# Side-chain substitutions in a nanobody against a DUF86 protein

The target is a DUF86 domain-containing protein from Actinomycetes.

Target sequence: MSRTEPELLRTALLHLDFIDEYASMDLEQSVVVDAIALRLAGMIDALSGLPAPVLDDLFGEDWSAMRGLRNRIAHGYHLVAPEVLRITVIEELPDVREIIESRLRTS

Starting nanobody (the binder), numbered sequentially along the chain: QVQLVETGGGLVQAGGSLRLSCAASGNTKGILTMGWYRQAPGKQRELVAAITFTGKANYADSVQGRFTISRDNAKNAVYLQMNSLTPEDTAVYFCNAESVLRFGSDGAPDYWGQGTQVTVSS

Co-folded model of the target and the binder:
Amino acid sequence: MSRTEPELLRTALLHLDFIDEYASMDLEQSVVVDAIALRLAGMIDALSGLPAPVLDDLFGEDWSAMRGLRNRIAHGYHLVAPEVLRITVIEELPDVREIIESRLRTS
Amino acid sequence: QVQLVETGGGLVQAGGSLRLSCAASGNTKGILTMGWYRQAPGKQRELVAAITFTGKANYADSVQGRFTISRDNAKNAVYLQMNSLTPEDTAVYFCNAESVLRFGSDGAPDYWGQGTQVTVSS
């Protein structure tokens, strides 16, 4: 069965909840950063189930950037600098969470 | 578009101290590493100290133990406490910020301040 838009958005939020939990730990520890990367890939995979027009409306050019990050995590994780993941968690994911939550409130 | 503004340079006697400050303004999200470089007349610009987003610092050998870098992410500022200065520390000191585009995308520029003169008299 195809997953619905709300189901995909809630799945993405579940991954974000785990990321928030891990981010309260020591971000200098490599195991914490690795766990965040896995959850970040899961979040992006859930969002990838949405139709392209929906993704464009929600994220614009950021969607292409998120797919690029997901691909690097999956196929070349050594190419993802830990400091980039730390900045993504601290500075970028709050915006992503708000976009998803706002979409759920109005859908 | 990040603008970096240095303050705190000046003239000081050998053995003295100075504290440099650099404030970043504009679109400051995505700044990974901030740091200080210096350039003496006729020499290449060289790294003095750098500090990561999470506060991990590294120093040039010539300043280790005398200089301390610190960072205030809330103010988007970086500081260099310079102690036990010698005439060889005389240079223009530049603030630098290395950045990344969103989600680690390539192509972000580095940002540079205009520089502040530090002169250490013997």

However plausible they seem, all structures and binding effects described here were computed, not measured.

## Mutant 1

K29R, L32I, R102I and F103A were together predicted to be severely damaging relative to the starting nanobody, which remained the template for further substitutions. No reliable binding pose emerged. In the template, K29 formed a salt bridge with target D95, L32 rested on target E83 and I87, and R102 paired with target D62. F103, in CDR3, nestled among target D62, A65, M66, L69, T88, E92 and V96. Alanine would leave that largely nonpolar pocket empty, although no single substitution could be blamed.

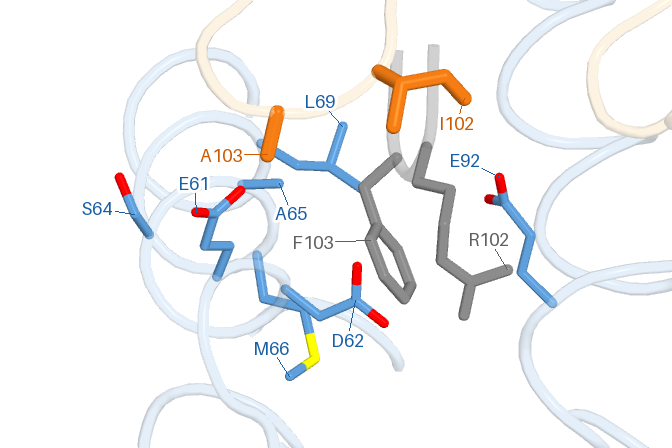
F103A and R102I overlaid on the template's pose near target D62, M66, L69 and E92, with old side chains gray, new ones orange and target residues blue. Throughout, dashed lines are the polar contacts of just the one model drawn; the description keeps to bonds found in a majority of the models.

## Mutant 2

With G30P and F103I, predicted affinity fell steeply, and the complex could not be modelled with confidence. The backbone of G30, in CDR1, had hydrogen-bonded to target E91; proline lacks an amide hydrogen and restricts the loop. Isoleucine kept position 103 hydrophobic but probably could not fill the space of a flat ring.

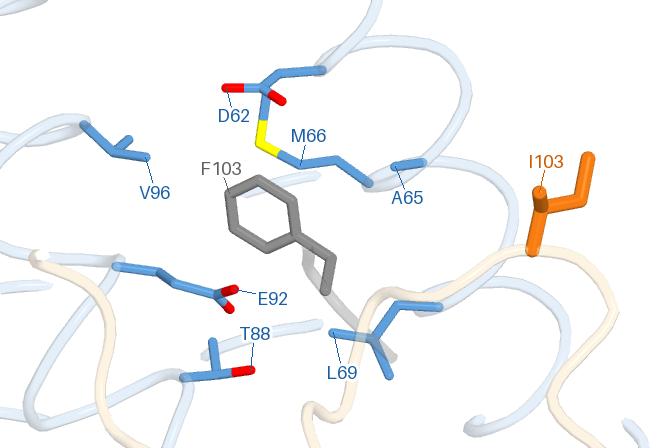
F103I overlaid on the template's pose, with target M66, L69, T88 and V96.

## Mutant 3

The pair F53V and F103E was computed to be highly unfavorable. Its placement on the target was uncertain. F53, in CDR2, had covered target I87, I90 and E91, a patch that valine would reach less well. Glutamate at 103 would bury a negative charge close to the target's acidic D62 and E92.

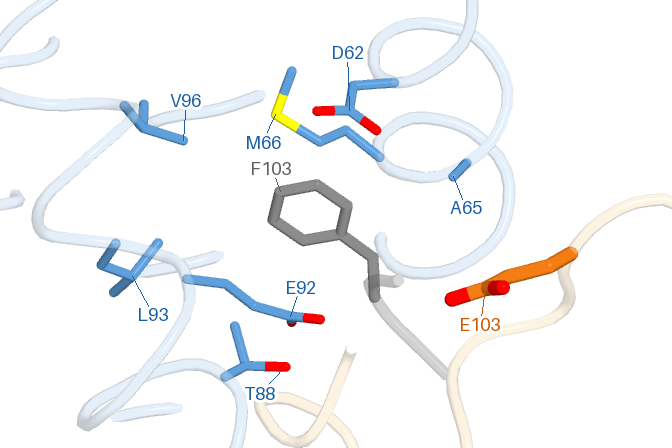
F103E overlaid on the template's pose, with target D62, M66, E92 and V96.

## Mutant 4

The mutant carrying K29I and F103L was predicted to bind far more weakly. It yielded no dependable pose. Isoleucine could not reproduce the salt bridge from K29 to target D95. Leucine is a common stand-in for phenylalanine, so hydrophobicity alone may not satisfy the pocket, though the lost charge confounded that reading.

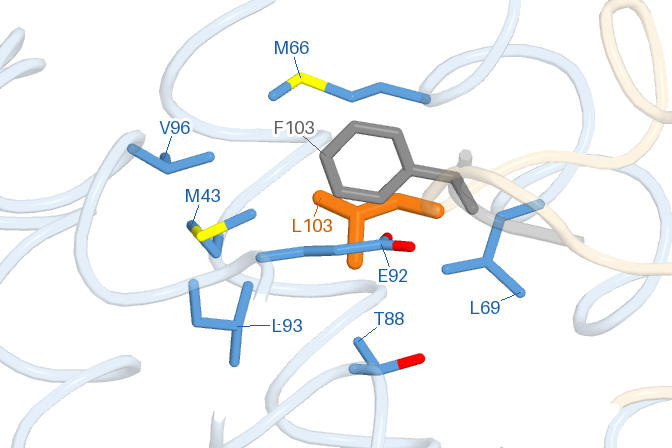
F103L with target M66, L69, T88 and V96.

## Mutant 5

R102H with G104Y was predicted to diminish binding greatly. The model found no convincing arrangement, even with F103 intact. Histidine, short and mostly neutral, would be a poor replacement for arginine opposite target D62. G104 had only grazed target R72 and V84, but tyrosine might crowd that spot or disturb the backbone beside F103.

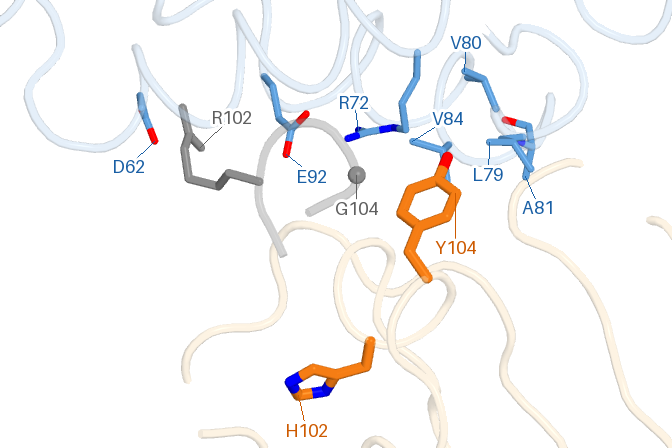
G104Y and R102H overlaid on the template's pose, with target D62, R72, V84 and E92.

## Mutant 6

Predicted affinity fell sharply with T54V and F103N. The binding mode became unclear. Valine resembles threonine in shape but lacks the hydroxyl suited to T54's hydrogen bond with target E28. Asparagine would offer the target's M66, L69 and V96 a small polar amide in place of a broad nonpolar surface.

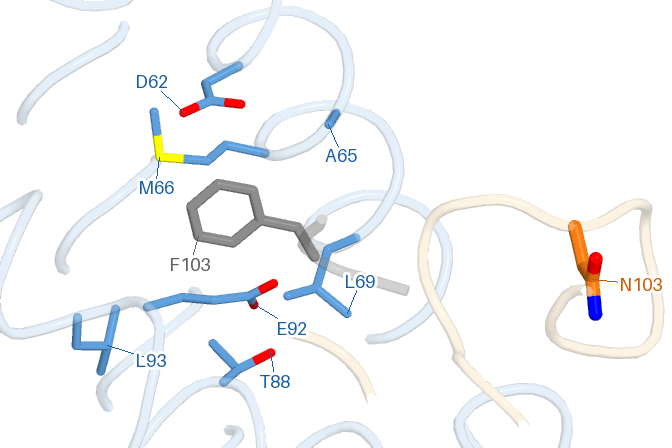
F103N overlaid on the template's pose, with target A65, M66, L69 and T88.

## Mutant 7

Combining G30D, L32N, T54D and R102I was computed to be very unfavorable. No trustworthy complex resulted. The new aspartates would face like charges, position 30 near target E91 and position 54 near target E28. L32N also removed a nonpolar partner for target I87, and R102I removed the charge that paired with target D62.

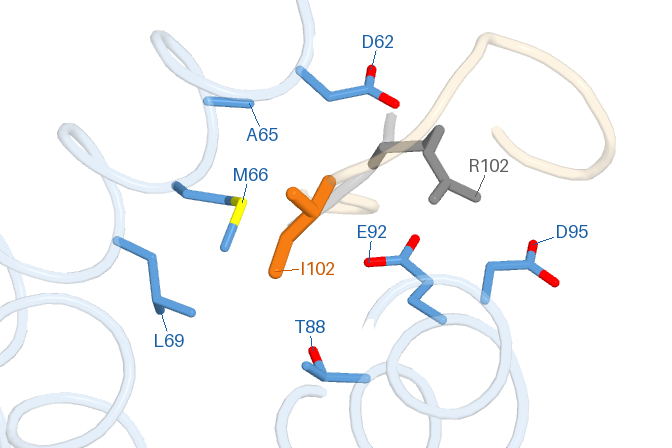
R102I with target D62, A65 and E92.

## Mutant 8

T54G and S105D were predicted to be tolerated, with little difference from the template, and were not carried forward. G54 gave up threonine's contacts with target E28 but made a backbone hydrogen bond to target E83. S105 had brushed target A65 and R72, whereas D105 settled against A65. The binder's F53 also picked up target R86. Gains and losses apparently balanced, suggesting that the threonine side chain was dispensable.

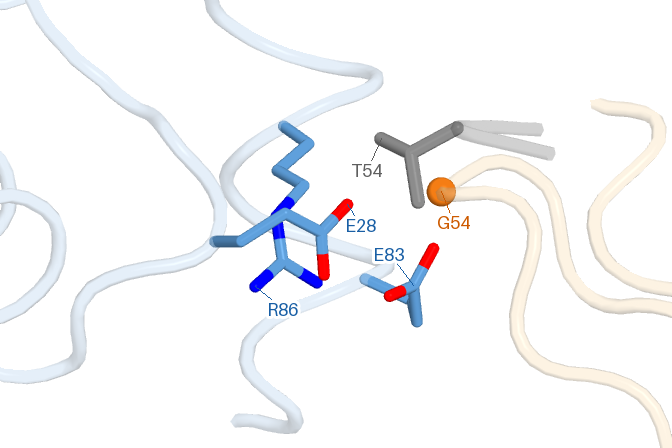
T54G with target E28, E83 and R86.

## Mutant 9

S99K and L101G were predicted to be advantageous, and this mutant became the template. Neither CDR3 position did much directly: residue 99 had no lasting target contact, and residue 101 only skimmed target E92, before and after. Nearby, R102 added a salt bridge to target E92 while losing its packing against target D62. T54 traded its hydrogen bond to target E28 for packing on target E83. A subtly reshaped loop, or extra positive charge near an acidic surface, may have helped.

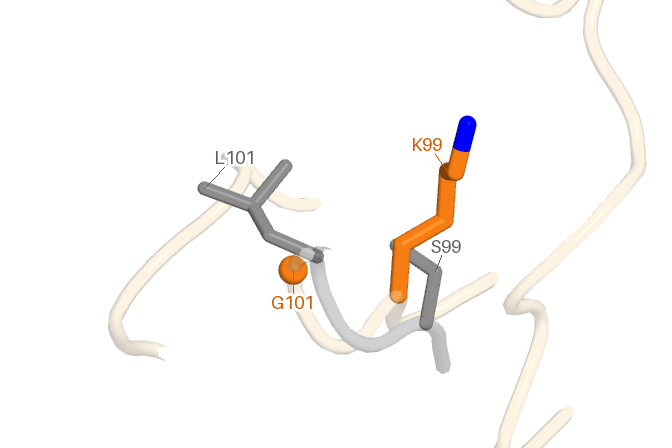
L101G and S99K, with no target residue near enough to be drawn.

## Mutant 10

Against the new template, G30Y, I31H, T54L and G104E were predicted to be severely damaging. The nanobody had no well-defined position. In the template, G104 hydrogen-bonded through its backbone to target R72, as G30 did to target E91, and larger residues might have displaced either contact. Leucine could not supply T54's side-chain hydrogen bond to target E83, while I31 had made only marginal contact with target I87.

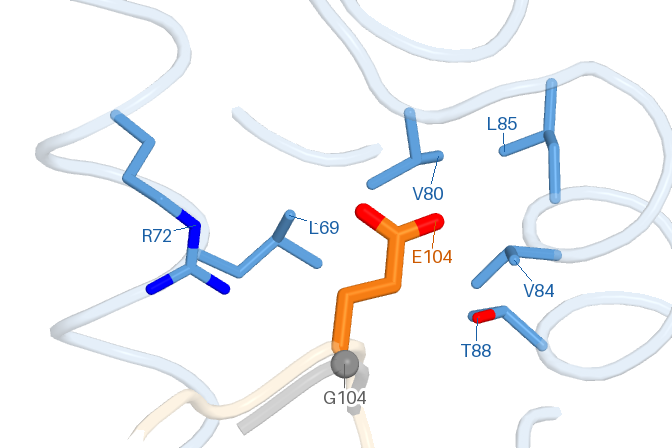
G104E with target L69, R72, V84 and T88.

## Mutant 11

R102L plus G104L was predicted to diminish binding drastically. The pose was again unresolved. Leucine at 102 could form neither of arginine's salt bridges to target D62 and E92. At 104, it might have hindered the backbone's approach to target R72.

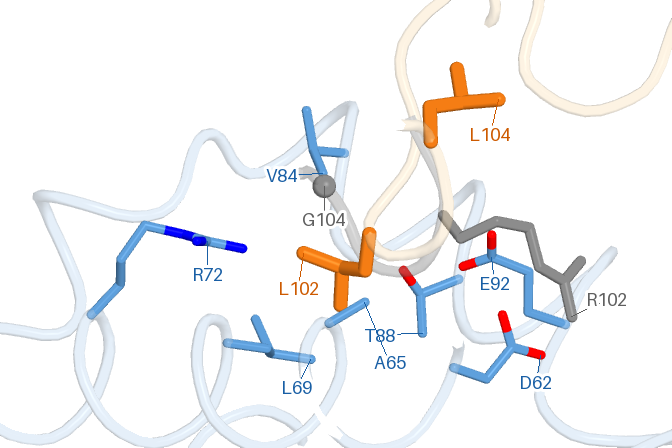
R102L and G104L overlaid on the template's pose, with target D62, R72, V84 and E92.

## Mutant 12

With F53S and S105D, the nanobody was predicted to bind more weakly. F53 had lain across target R86, I87 and I90, whereas serine merely grazed target E83. Residue 105 stayed in faint contact with target R72. The binder's V100 gained packing on target I87, but R102 lost its bridge to target E92. Since S105D had appeared in the tolerated mutant 8, the missing ring was the likelier cause.

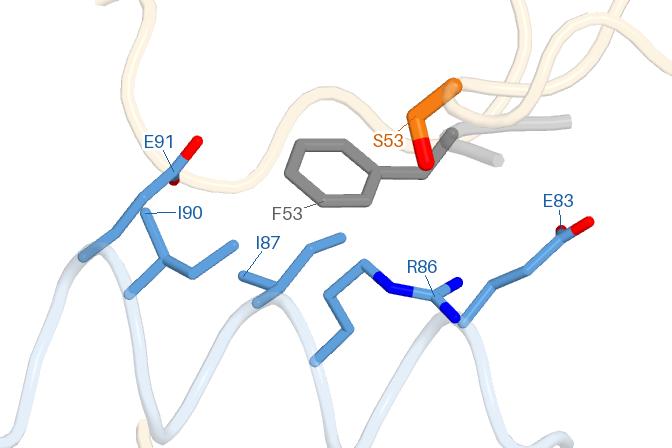
F53S with target E83, R86, I87 and I90.

## Mutant 13

R102N and S105Y were computed to be strongly unfavorable. The model could not settle on a complex. Asparagine is polar, but it lacks the reach and charge with which R102 engaged target D62 and E92. Tyrosine added bulk where serine had only brushed target R72, with unknown effect.

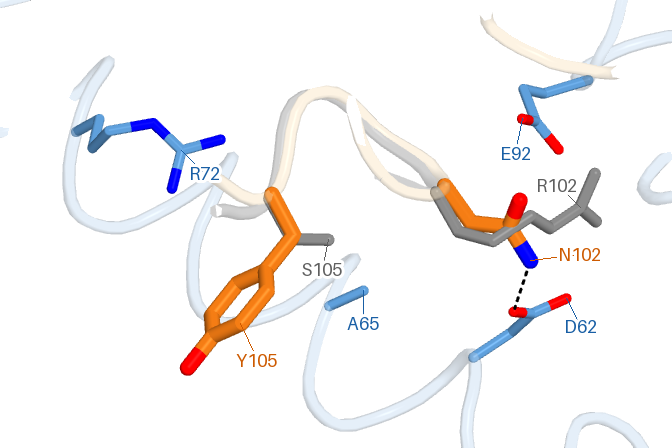
R102N and S105Y with target D62, A65, R72 and E92.

## Mutant 14

Predicted affinity rose with G107D and P109Q, which joined S99K and L101G in the template. Neither CDR3 position held a persistent target contact before or after. Elsewhere, F53 gained packing and a backbone hydrogen bond with target E83. T54 recovered its hydrogen bond to target E28 but stopped packing on E83, and R102 lost its bridge to target E92. These mixed shifts did not clearly explain the gain; replacing a glycine and a proline may have altered the loop's preferred shape.

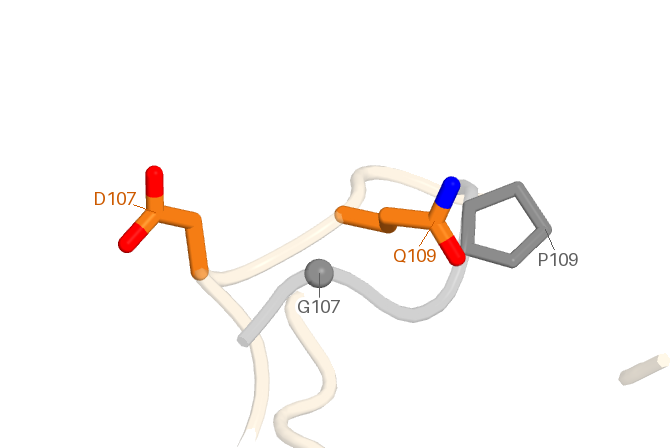
G107D and P109Q, with no target residue close enough to be shown.

## Mutant 15

K29H together with F103H was predicted to be highly damaging. No credible pose was obtained. K29 had contacted target E91 and paired with target D95, a role that histidine would fill poorly. At 103, histidine retained an aromatic ring, but a smaller, more polar one, presumably less suited to target M66, L69 and V96.

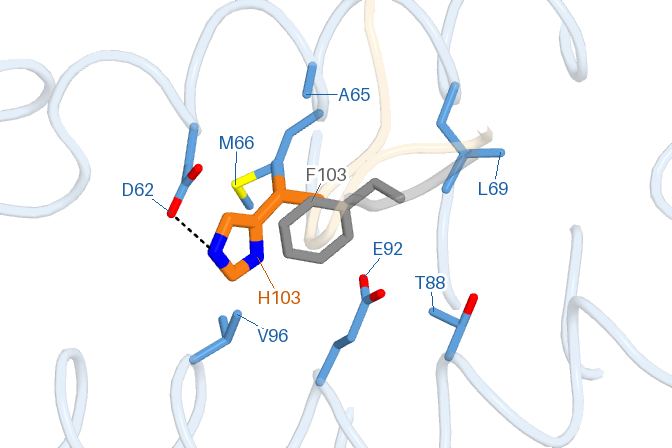
F103H with target M66, L69, T88 and V96.

## Mutant 16

The set G30N, F53L, T54Y and K56R was predicted to bind much more weakly. Even so, it formed new contacts. N30 exchanged glycine's backbone bond to target E91 for a hydrogen bond to target E92 and packing on I87. Y54 lay against target E28, E83 and R86, hydrogen-bonding to R86 instead of the acidic pair. R56 bridged to target E28, which lysine had hardly reached, but also approached the like charge of target R86.

L53 kept target I87, I90 and E91 while losing E83 and R86. The binder's K29 and L32 lost packing too, although V100 gained some. Repulsion and lost backbone hydrogen bonds may have outweighed the additions.

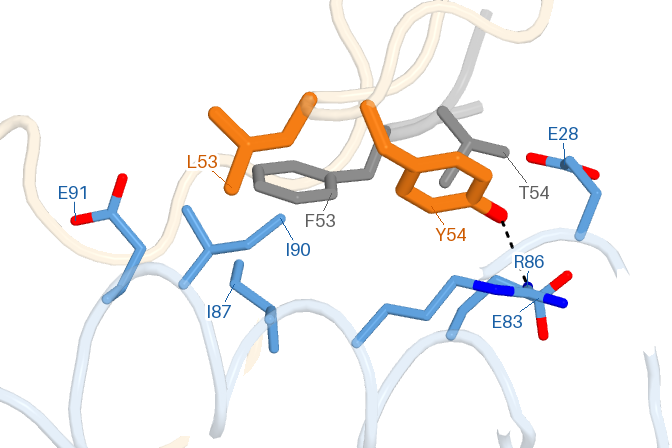
F53L and T54Y with target E28, E83, R86, I87 and I90.

## Mutant 17

G30L, I31L, T52L and A108T were predicted to boost binding, and all were kept. L30 preserved the backbone hydrogen bond to target E91 and added packing on target I87 and E92. L52 rested against target E83, which threonine had scarcely reached. L31 remained peripheral, and T108, like alanine, made no stable contact.

R102 regained its bridge to target E92, while L32 lost packing on target V84 and I87, and F53 lost its backbone bond to target E83. The added nonpolar coverage at 30 and 52 was a plausible source of the gain, though neither substitution was tested alone.

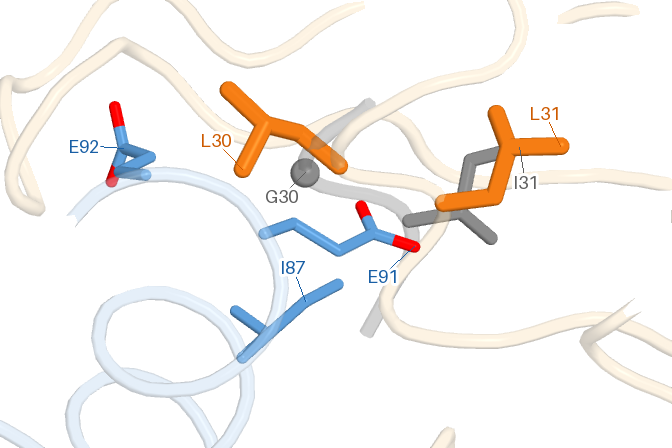
G30L and I31L with target I87, E91 and E92.

## The resulting nanobody

Mutant 17 was the best design overall, with a confidently modelled interface and far tighter predicted binding than the start. It carried G30L, I31L, T52L, S99K, L101G, G107D, A108T and P109Q.

Final sequence: QVQLVETGGGLVQAGGSLRLSCAASGNTKLLLTMGWYRQAPGKQRELVAAILFTGKANYADSVQGRFTISRDNAKNAVYLQMNSLTPEDTAVYFCNAEKVGRFGSDDTQDYWGQGTQVTVSS

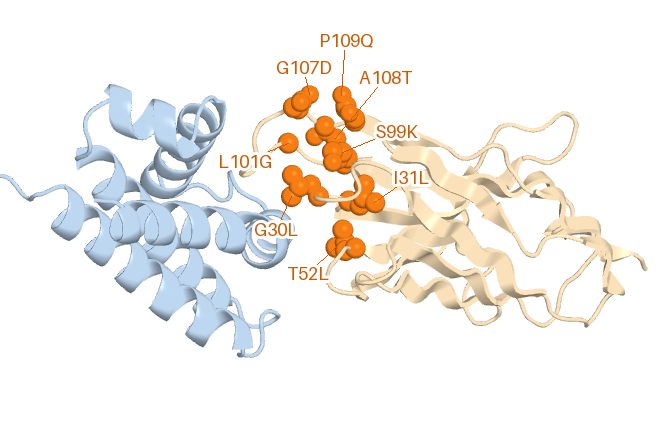
The whole final complex, with the target pale blue, the binder pale orange and side chains that differ from the start as orange spheres.

## What this target wants from a binder

Because substitutions always came in groups, these preferences are inferences. The predictions favor a CDR3 core of R102, F103 and G104: a long positive side chain for target D62 and E92, phenylalanine in the pocket lined by target M66, L69 and V96, and a glycine whose backbone meets target R72. Every mutant that altered this core lost a reliable pose.

Along the target surface from E83 to E92, the predictions favor nonpolar coverage from binder L30, L32, L52 and F53, with the backbone hydrogen bond from position 30 to target E91 preserved. Binder position 54 accepted threonine or glycine. CDR3 positions with little or no target contact offered room for predicted gains.

The predictions argue against shrinking either phenylalanine, removing the charge at 102 or enlarging 104. More tentatively, they disfavor placing acidic residues opposite the target's carboxylates, or positive ones beside its R86.